The target was an enzyme from Pseudomonadota.

Target sequence: MSNRQLCHIVCFGNPLHGDDGFGPAVYQRLAALPLPDNVRVFDAGTPGLAALALFQGCHEVMVVDAVASGGIPGKLSRLSPNVVTAEITLPGHGIGVGYLLKAVAALPDCPRIEIIAAEILGAAPFRPGLSKPVRQAVDDAFVLLEKYAEQVSRQ

Starting minibinder sequence: PNGFFILSELLKKFSLEELEKGFKKALREFNEKLKKHENDGRYKKLVDFLREEKEIVERNLKEVERRMQ

Here is the predicted structure of the unmutated complex.
Amino acid sequence: MSNRQLCHIVCFGNPLHGDDGFGPAVYQRLAALPLPDNVRVFDAGTPGLAALALFQGCHEVMVVDAVASGGIPGKLSRLSPNVVTAEITLPGHGIGVGYLLKAVAALPDCPRIEIIAAEILGAAPFRPGLSKPVRQAVDDAFVLLEKYAEQVSRQ
Amino acid sequence: PNGFFILSELLKKFSLEELEKGFKKALREFNEKLKKHENDGRYKKLVDFLREEKEIVERNLKEVERRMQ
């Protein structure tokens, strides 16, 4: 019986909305890999309370998301949930990962959470396609996440 | 703090119609999770959080609906 704990890689975003397609693009790259048996990757779409189920039944969740915070587009950050703030967005259609993580923290068995965030200028509604800096961020995130998956496979 | 449903900030980004739709959807999601967990003591912390957020959204929805009339 395997003692390895399940890890979820949860990618948020909308591929139809410009650079908000960062997470889905990372998902596509990872979904093409033969990931370890204890690592699963999910295309979670736009954050909402339905995503709470993806934070249950696993030891660790790596969140992959875009953020528009005024930083340099394409810059990756690896964050803990303690530093992520709730984003004020349209309820039910675009709540930020920060709000969702507040609800996750209230779960009885909250997993360990880390975030890979790519800076973007903003979403471009119904303009699919990533800007050049965000395409580079996808490549960089994929390298990090491939290494992450290998590391958690030995746990 | 950085509350999810600060109405004055949301009105800068969204129309009244968008806010009405979004708040109604949020209330359906809150109600679904509350119904699922409200009698399970293991989920007390989540239930308490959702009840507080539901009250805020209900107040905001009433104000949005008032402005739409």
């Amino acid at each position: 019986m395997s003692n390895r704990q399940l890890c979820h890689i949860v990618c948020f975003g909308n591929p139809l909305h410009g650079d908000d397609g960062f997470g889905p693009a990372v998902y596509q790259r990872l979904a093409a890999l033969p990931l370890p048996d204890n690592v699963r990757v999910f295309d979670a779409g736009t954050p909402g309370l339905a995503a709470l189920a993806l934070f249950q039944g696993c030891h660790e969740v790596m969140v992959v998301d875009a953020v528009a915070s005024g930083g340099i587009p394409g810059k990756l950050s690896r964050l803990s949930p303690n530093v992520v703030t709730a984003e004020i967005t349209l309820p039910g259609h675009g709540i930020g990962v920060g709000y969702l993580l507040k609800a996750v923290a209230a779960l009885p068995d909250c997993p360990r959470i880390e975030i890979i965030a790519a800076e973007i200028l903003g979403a471009a509604p119904f303009r699919p396609g990533l800007s050049k800096p965000v395409r580079q961020a996808v490549d960089d995130a994929f390298v990090l996440l491939e290494k992450y998956a290998e590391q958690v496979s030995r746990q | 703090p950085n509350g999810f449903f600060i109405l004055s900030e949301l009105l800068k980004k969204f129309s009244l119609e968008e806010l009405e739709k979004g708040f109604k959807k949020a209330l359906r999601e809150f109600n679904e999770k509350l119904k699922k967990h409200e009698n399970d003591g293991r989920y007390k912390k989540l239930v308490d959080f959702l009840r507080e957020e539901k009250e805020i959204v209900e107040r905001n929805l009433k104000e949005v609906e008032r402005r739409m009339q």

All structures and outcomes here are a structural model's predictions, and none was verified by experiment.

The first variant combined Lys25Glu and Glu29Gln in the binder's second helix, and its complex with the target was predicted to be more stable than the starting one. Position 25 lay against the target's Gly92 with either charge. Gln29 kept the glutamate's hydrogen bond to the backbone of the target's Leu49 and also packed against that residue. A neutral amide may sit more comfortably beside a leucine, but this comparison could not apportion the credit. Both mutations were carried forward in what became the current lead.

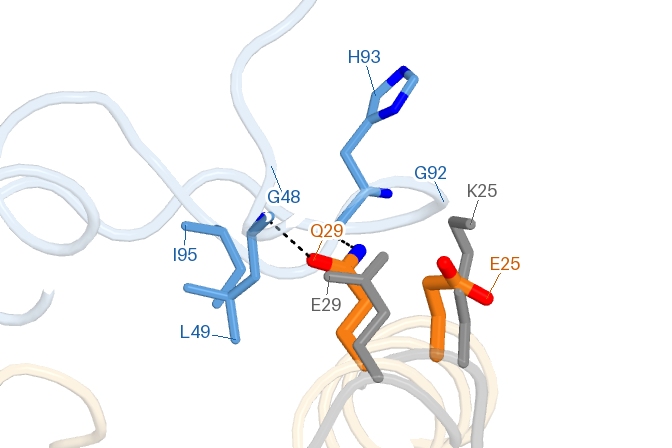
Lys25Glu and Glu29Gln, with old side chains in gray, new ones in orange, and target residues including Leu49 and Gly92 in blue. Throughout, dashed lines are the polar contacts of just the one model drawn; the discussion ignores those that don't recur across predictions.

The Lys33Gly variant showed essentially unchanged predicted binding and was not kept. From the second helix, the lysine had rested against the target's Leu49 and Leu52, whereas glycine made no lasting contact. The binder's Leu46 picked up a contact with Leu52, which may have offset the loss.

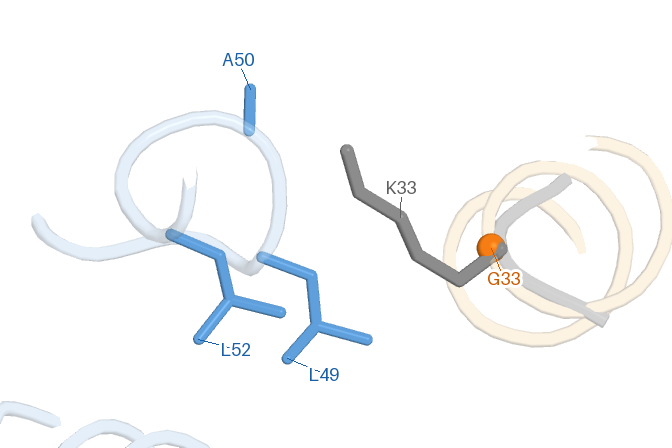
Lys33Gly beside the target's Leu49, Ala50 and Leu52.

With Leu46Met, in the third helix, the design ranked below the current lead in predicted binding and was dropped. Leucine had packed against the target's Ala103 and Ala106, with a backbone hydrogen bond to the latter. Methionine preserved all of this and also reached the target's Leu52 and Leu107, so the contacts did not explain the decline.

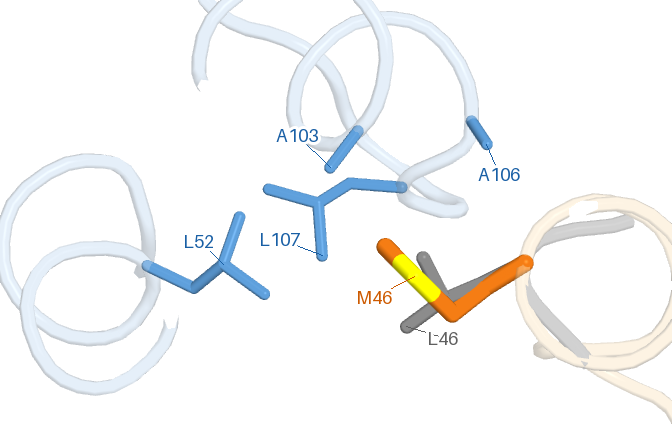
Leu46Met among the target's Leu52, Ala103, Ala106 and Leu107.

With Phe23Arg and Leu46Glu, the binder was expected to grip the target far worse, and both mutations were discarded. Phe23, in the second helix, had contacted the target's Leu90, while Leu46 had covered the target's Ala103 and Ala106. The variant could not be placed reliably, so its contacts were unknown. Burying a charge against nonpolar groups is costly, and either mutation could have paid that price.

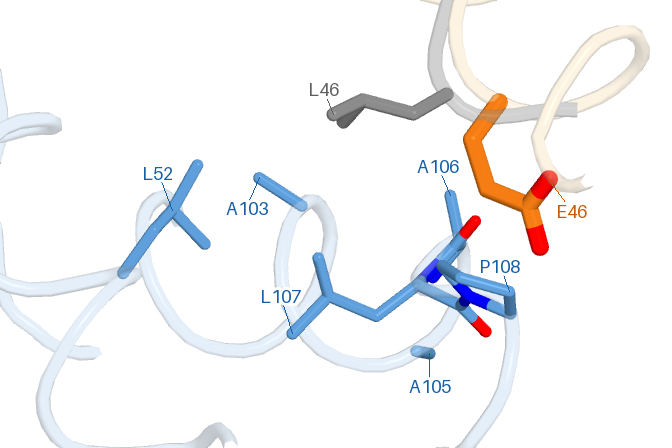
Leu46Glu near the target's Ala103 and Ala106, with the variant laid onto the current lead's pose.

Phe30Leu, in the second helix, made the modelled complex less stable and was set aside. The phenylalanine had spanned the target's Leu49, Ile95 and Tyr99, but leucine reached only Leu49. The smaller side chain apparently left this hydrophobic patch underfilled, and a new contact between the binder's Phe14 and the target's Thr89 did not make up for it.

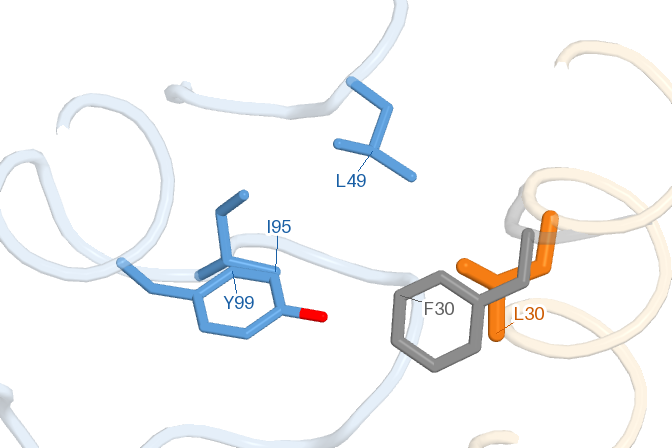
Phe30Leu facing the target's Leu49, Ile95 and Tyr99.

The Lys33Val variant showed better predicted binding and became the current lead. Valine retained the lysine's contacts with the target's Leu49 and Leu52, and the binder's Gln29 now also met the target's Ile95. Valine plausibly suited these leucines because it offered nonpolar surface without a charge, whereas glycine had removed the charge and the packing together.

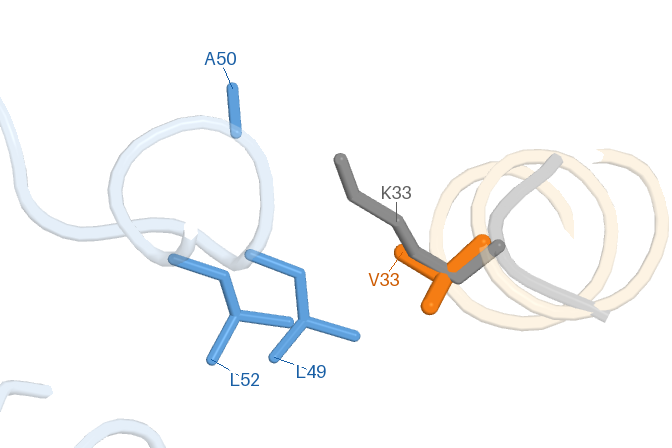
Lys33Val beside the target's Leu49, Ala50 and Leu52.

With Lys21Glu, in the second helix, the design ranked alongside the current lead in computed binding and was not adopted. Lysine had lain against the target's Gly92, which glutamate only grazed. The binder's Glu25 and Gln29 also lost their packing against the target's His93 and Ile95, respectively, suggesting that these contacts contributed little.

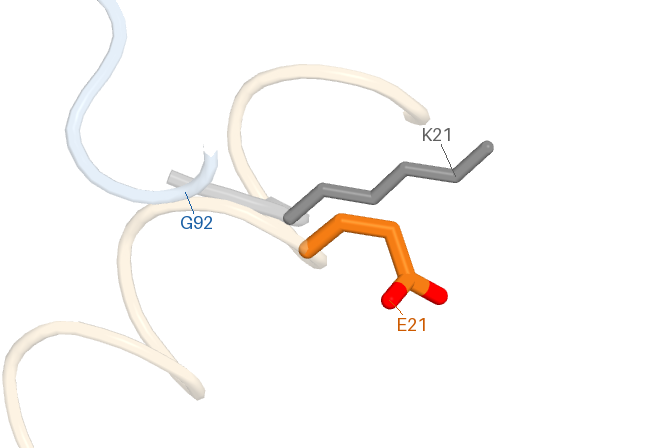
Lys21Glu near the target's Gly92.

With Tyr43Ile and Leu46Ile, the binder was predicted to hold the target far more weakly, and the current lead stood. Tyr43, in the loop before the third helix, had hydrogen-bonded to the target's Gln56 and packed against its Leu107 and Pro108, while Leu46 sat against the target's Ala103 and Ala106. No trustworthy bound arrangement emerged for the variant. Isoleucine lacks tyrosine's ring and hydroxyl, and it branches closer to the backbone than leucine, so either mutation might have spoiled the fit.

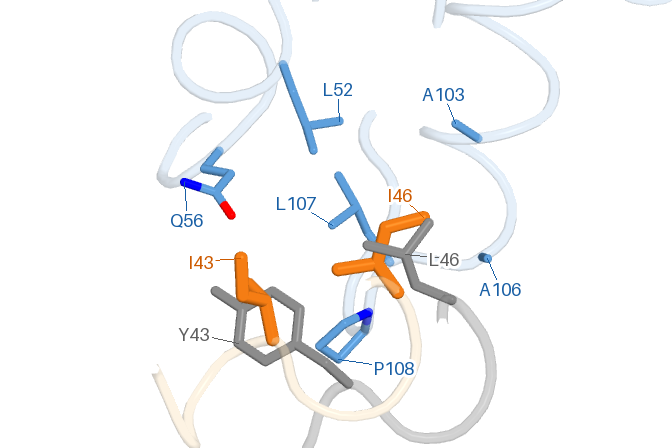
Tyr43Ile and Leu46Ile with target residues including Gln56, Ala103, Ala106 and Pro108.

Leu46Phe left the modelled complex about as stable as before, so leucine stayed. The ring kept the contacts with the target's Ala103 and Ala106 and added its Leu52 and Leu107, but the backbone hydrogen bond disappeared. Nearby contacts shifted too: the target's Tyr99, for example, gained a hydrogen bond with the binder's Glu53 and lost its packing with the binder's Phe49. Gains and losses may have cancelled. As with methionine, touching more of the target brought no advantage.

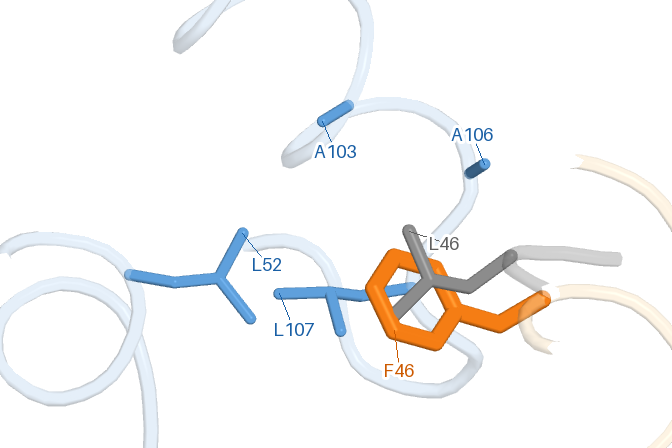
Leu46Phe among the target's Leu52, Ala103, Ala106 and Leu107.

The variant carrying Leu10Phe and Tyr43Asn showed poorer predicted binding and was rejected. Position 10, in the first helix, contacted the target's Ile88 with either side chain. Asn43, however, lost the tyrosine's hold on the target's Gln56 and Leu107 and merely brushed its Pro108. That made Tyr43Asn the likelier cause, although this pair alone could not establish it.

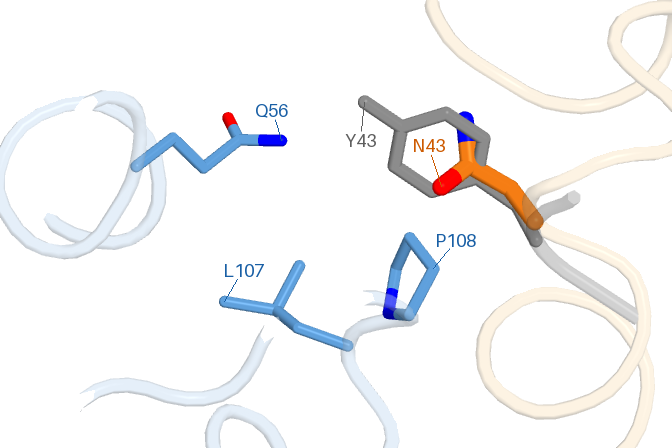
Tyr43Asn near the target's Gln56, Leu107 and Pro108.

With Gln29Glu, which restored the starting residue, the design ranked level with the current lead in predicted binding, and glutamine was retained. Glutamate still packed against the target's Leu49, but lost the hydrogen bond to its backbone and the contact with the target's Ile95. Meanwhile, the binder's Phe4 and Phe5 gained contacts with the target's Thr89, possibly compensating. The result hinted that Lys25Glu had mattered in the first variant, though the binder had since acquired Val33.

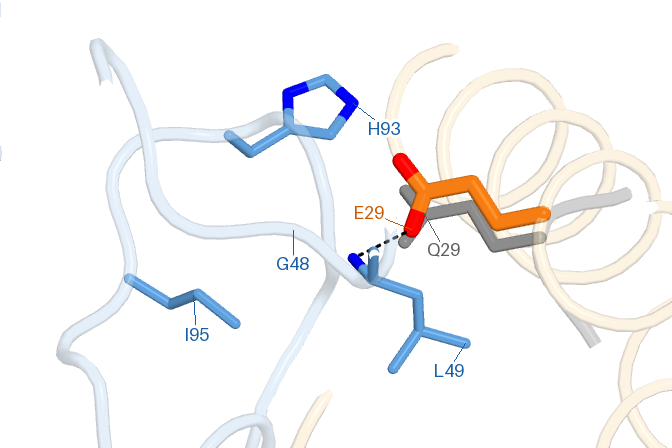
Gln29Glu beside the target's Gly48, Leu49, His93 and Ile95.

With Glu53Ser, in the third helix, the binder was expected to grip the target far better, and this variant became the current lead. Glutamate had simply rested against the target's Tyr99, whereas serine both touched it and hydrogen-bonded to it. The binder's Leu50 now reached Tyr99 too, and its Leu10 and Phe23 gained contacts with the target's Leu90. A small, neutral side chain may have let the whole binder settle more closely. The hydrogen bond was probably not the full explanation, since Glu53 had formed one in the Leu46Phe variant without a net benefit.

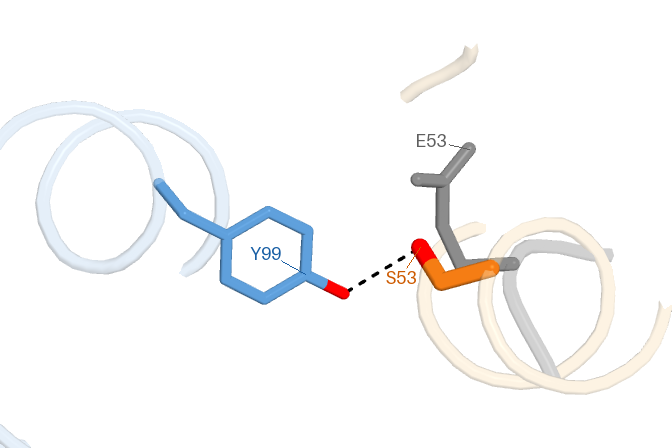
Glu53Ser beside the target's Tyr99.

Gly22Met and Phe30Tyr, both in the second helix, together made the computed complex far less stable and were not kept. Gly22 had skimmed the target's loop at Leu90, Pro91, Gly92 and Gly94, where methionine now pressed against Leu90 and His93. Tyr30 kept the target's Leu49 and Tyr99 but lost Ile95. Farther away, the binder's Phe4 parted from the target's Gly98 and Lys102, and the binder's Leu10 from the target's Ile88. Added bulk beside the loop, a hydroxyl in a hydrophobic patch, or both could have displaced the binder.

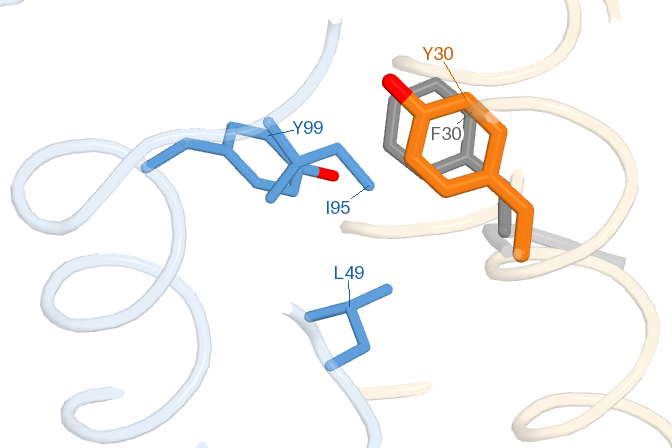
Phe30Tyr facing the target's Leu49, Ile95 and Tyr99.

The Glu18Asp variant showed about the same predicted binding and was not carried forward. At this site in the second helix, both acidic side chains touched the target's Pro91, so the difference in length seemed unimportant.

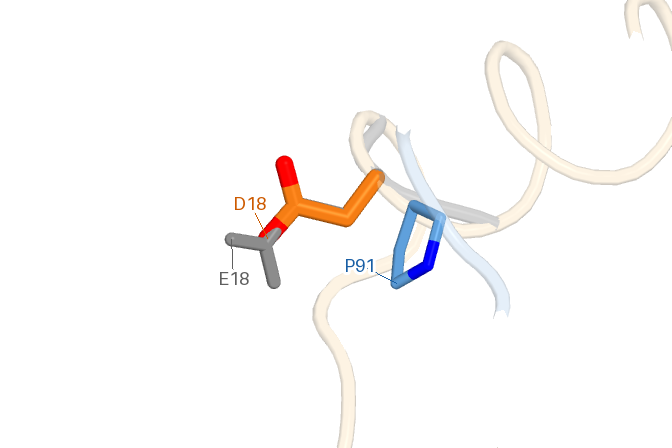
Glu18Asp next to the target's Pro91.

With Phe14Tyr, in the loop after the first helix, the design ranked beside the current lead in modelled binding, and phenylalanine stayed. Phe14 had packed against the target's Leu90 and Pro91, while tyrosine made only glancing contact with Leu90. Close packing here was apparently dispensable.

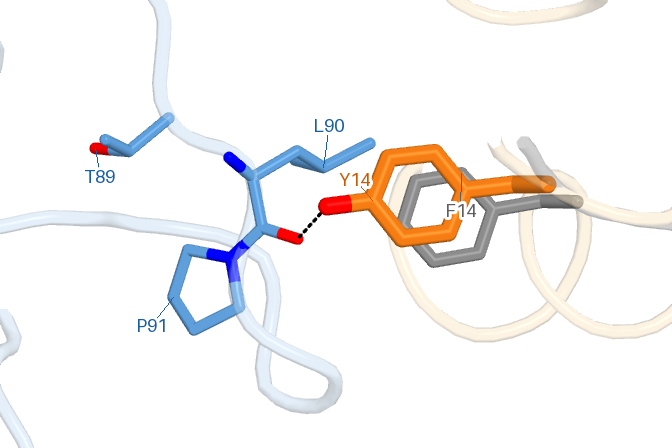
Phe14Tyr near the target's Thr89, Leu90 and Pro91.

With Leu10Phe alone, the binder was predicted to grip the target about as well as before, and the mutation was not adopted. Phenylalanine kept the contact with the target's Ile88 but lost its Leu90, while the binder's Lys13 and Phe14 gained contacts with Ile88. This tolerance again pointed to Tyr43Asn as the harmful half of the earlier pair, though that pair had been tested without Ser53.

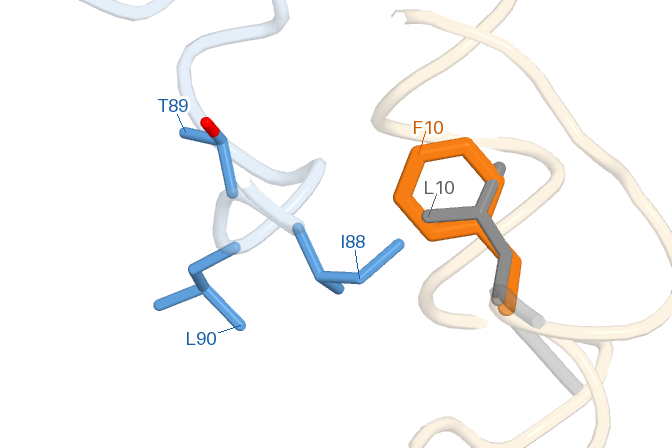
Leu10Phe beside the target's Ile88, Thr89 and Leu90.

The best design overall carried Lys25Glu, Glu29Gln, Lys33Val and Glu53Ser. Its predicted binding was far better than that of the starting design, and its interface was modelled with confidence.

Final binder sequence: PNGFFILSELLKKFSLEELEKGFKEALRQFNEVLKKHENDGRYKKLVDFLRESKEIVERNLKEVERRMQ

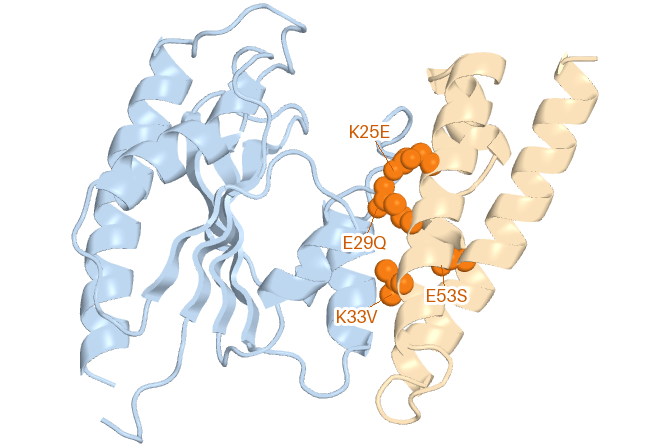
The final complex, with the target in pale blue, the binder in pale orange and the side chains that differ from the start as orange spheres.

Taken together, the predictions favored a largely nonpolar binding face with well-placed, neutral hydrogen-bonding groups. In the binder's second helix, they preferred phenylalanine at position 30 to span the target's Leu49, Ile95 and Tyr99, and a compact hydrophobic residue at 33 against the target's Leu49 and Leu52. Glu25 and Gln29 helped as a pair, though position 29 later tolerated glutamate. Farther along the binder, they favored tyrosine at 43 for the target's Gln56, Leu107 and Pro108, and leucine or phenylalanine at 46 for its Ala103 and Ala106. The largest predicted gain came from a small, polar serine at 53, beside the target's Tyr99.

Binder positions 10, 14, 18 and 21 accepted the mutations tried without improving. The predictions argued against leucine at 30, methionine at 46 and probably asparagine at 43. They argued most strongly against three pairs whose members were never tested separately: charges at 23 and 46, isoleucines at 43 and 46, and methionine at 22 with tyrosine at 30.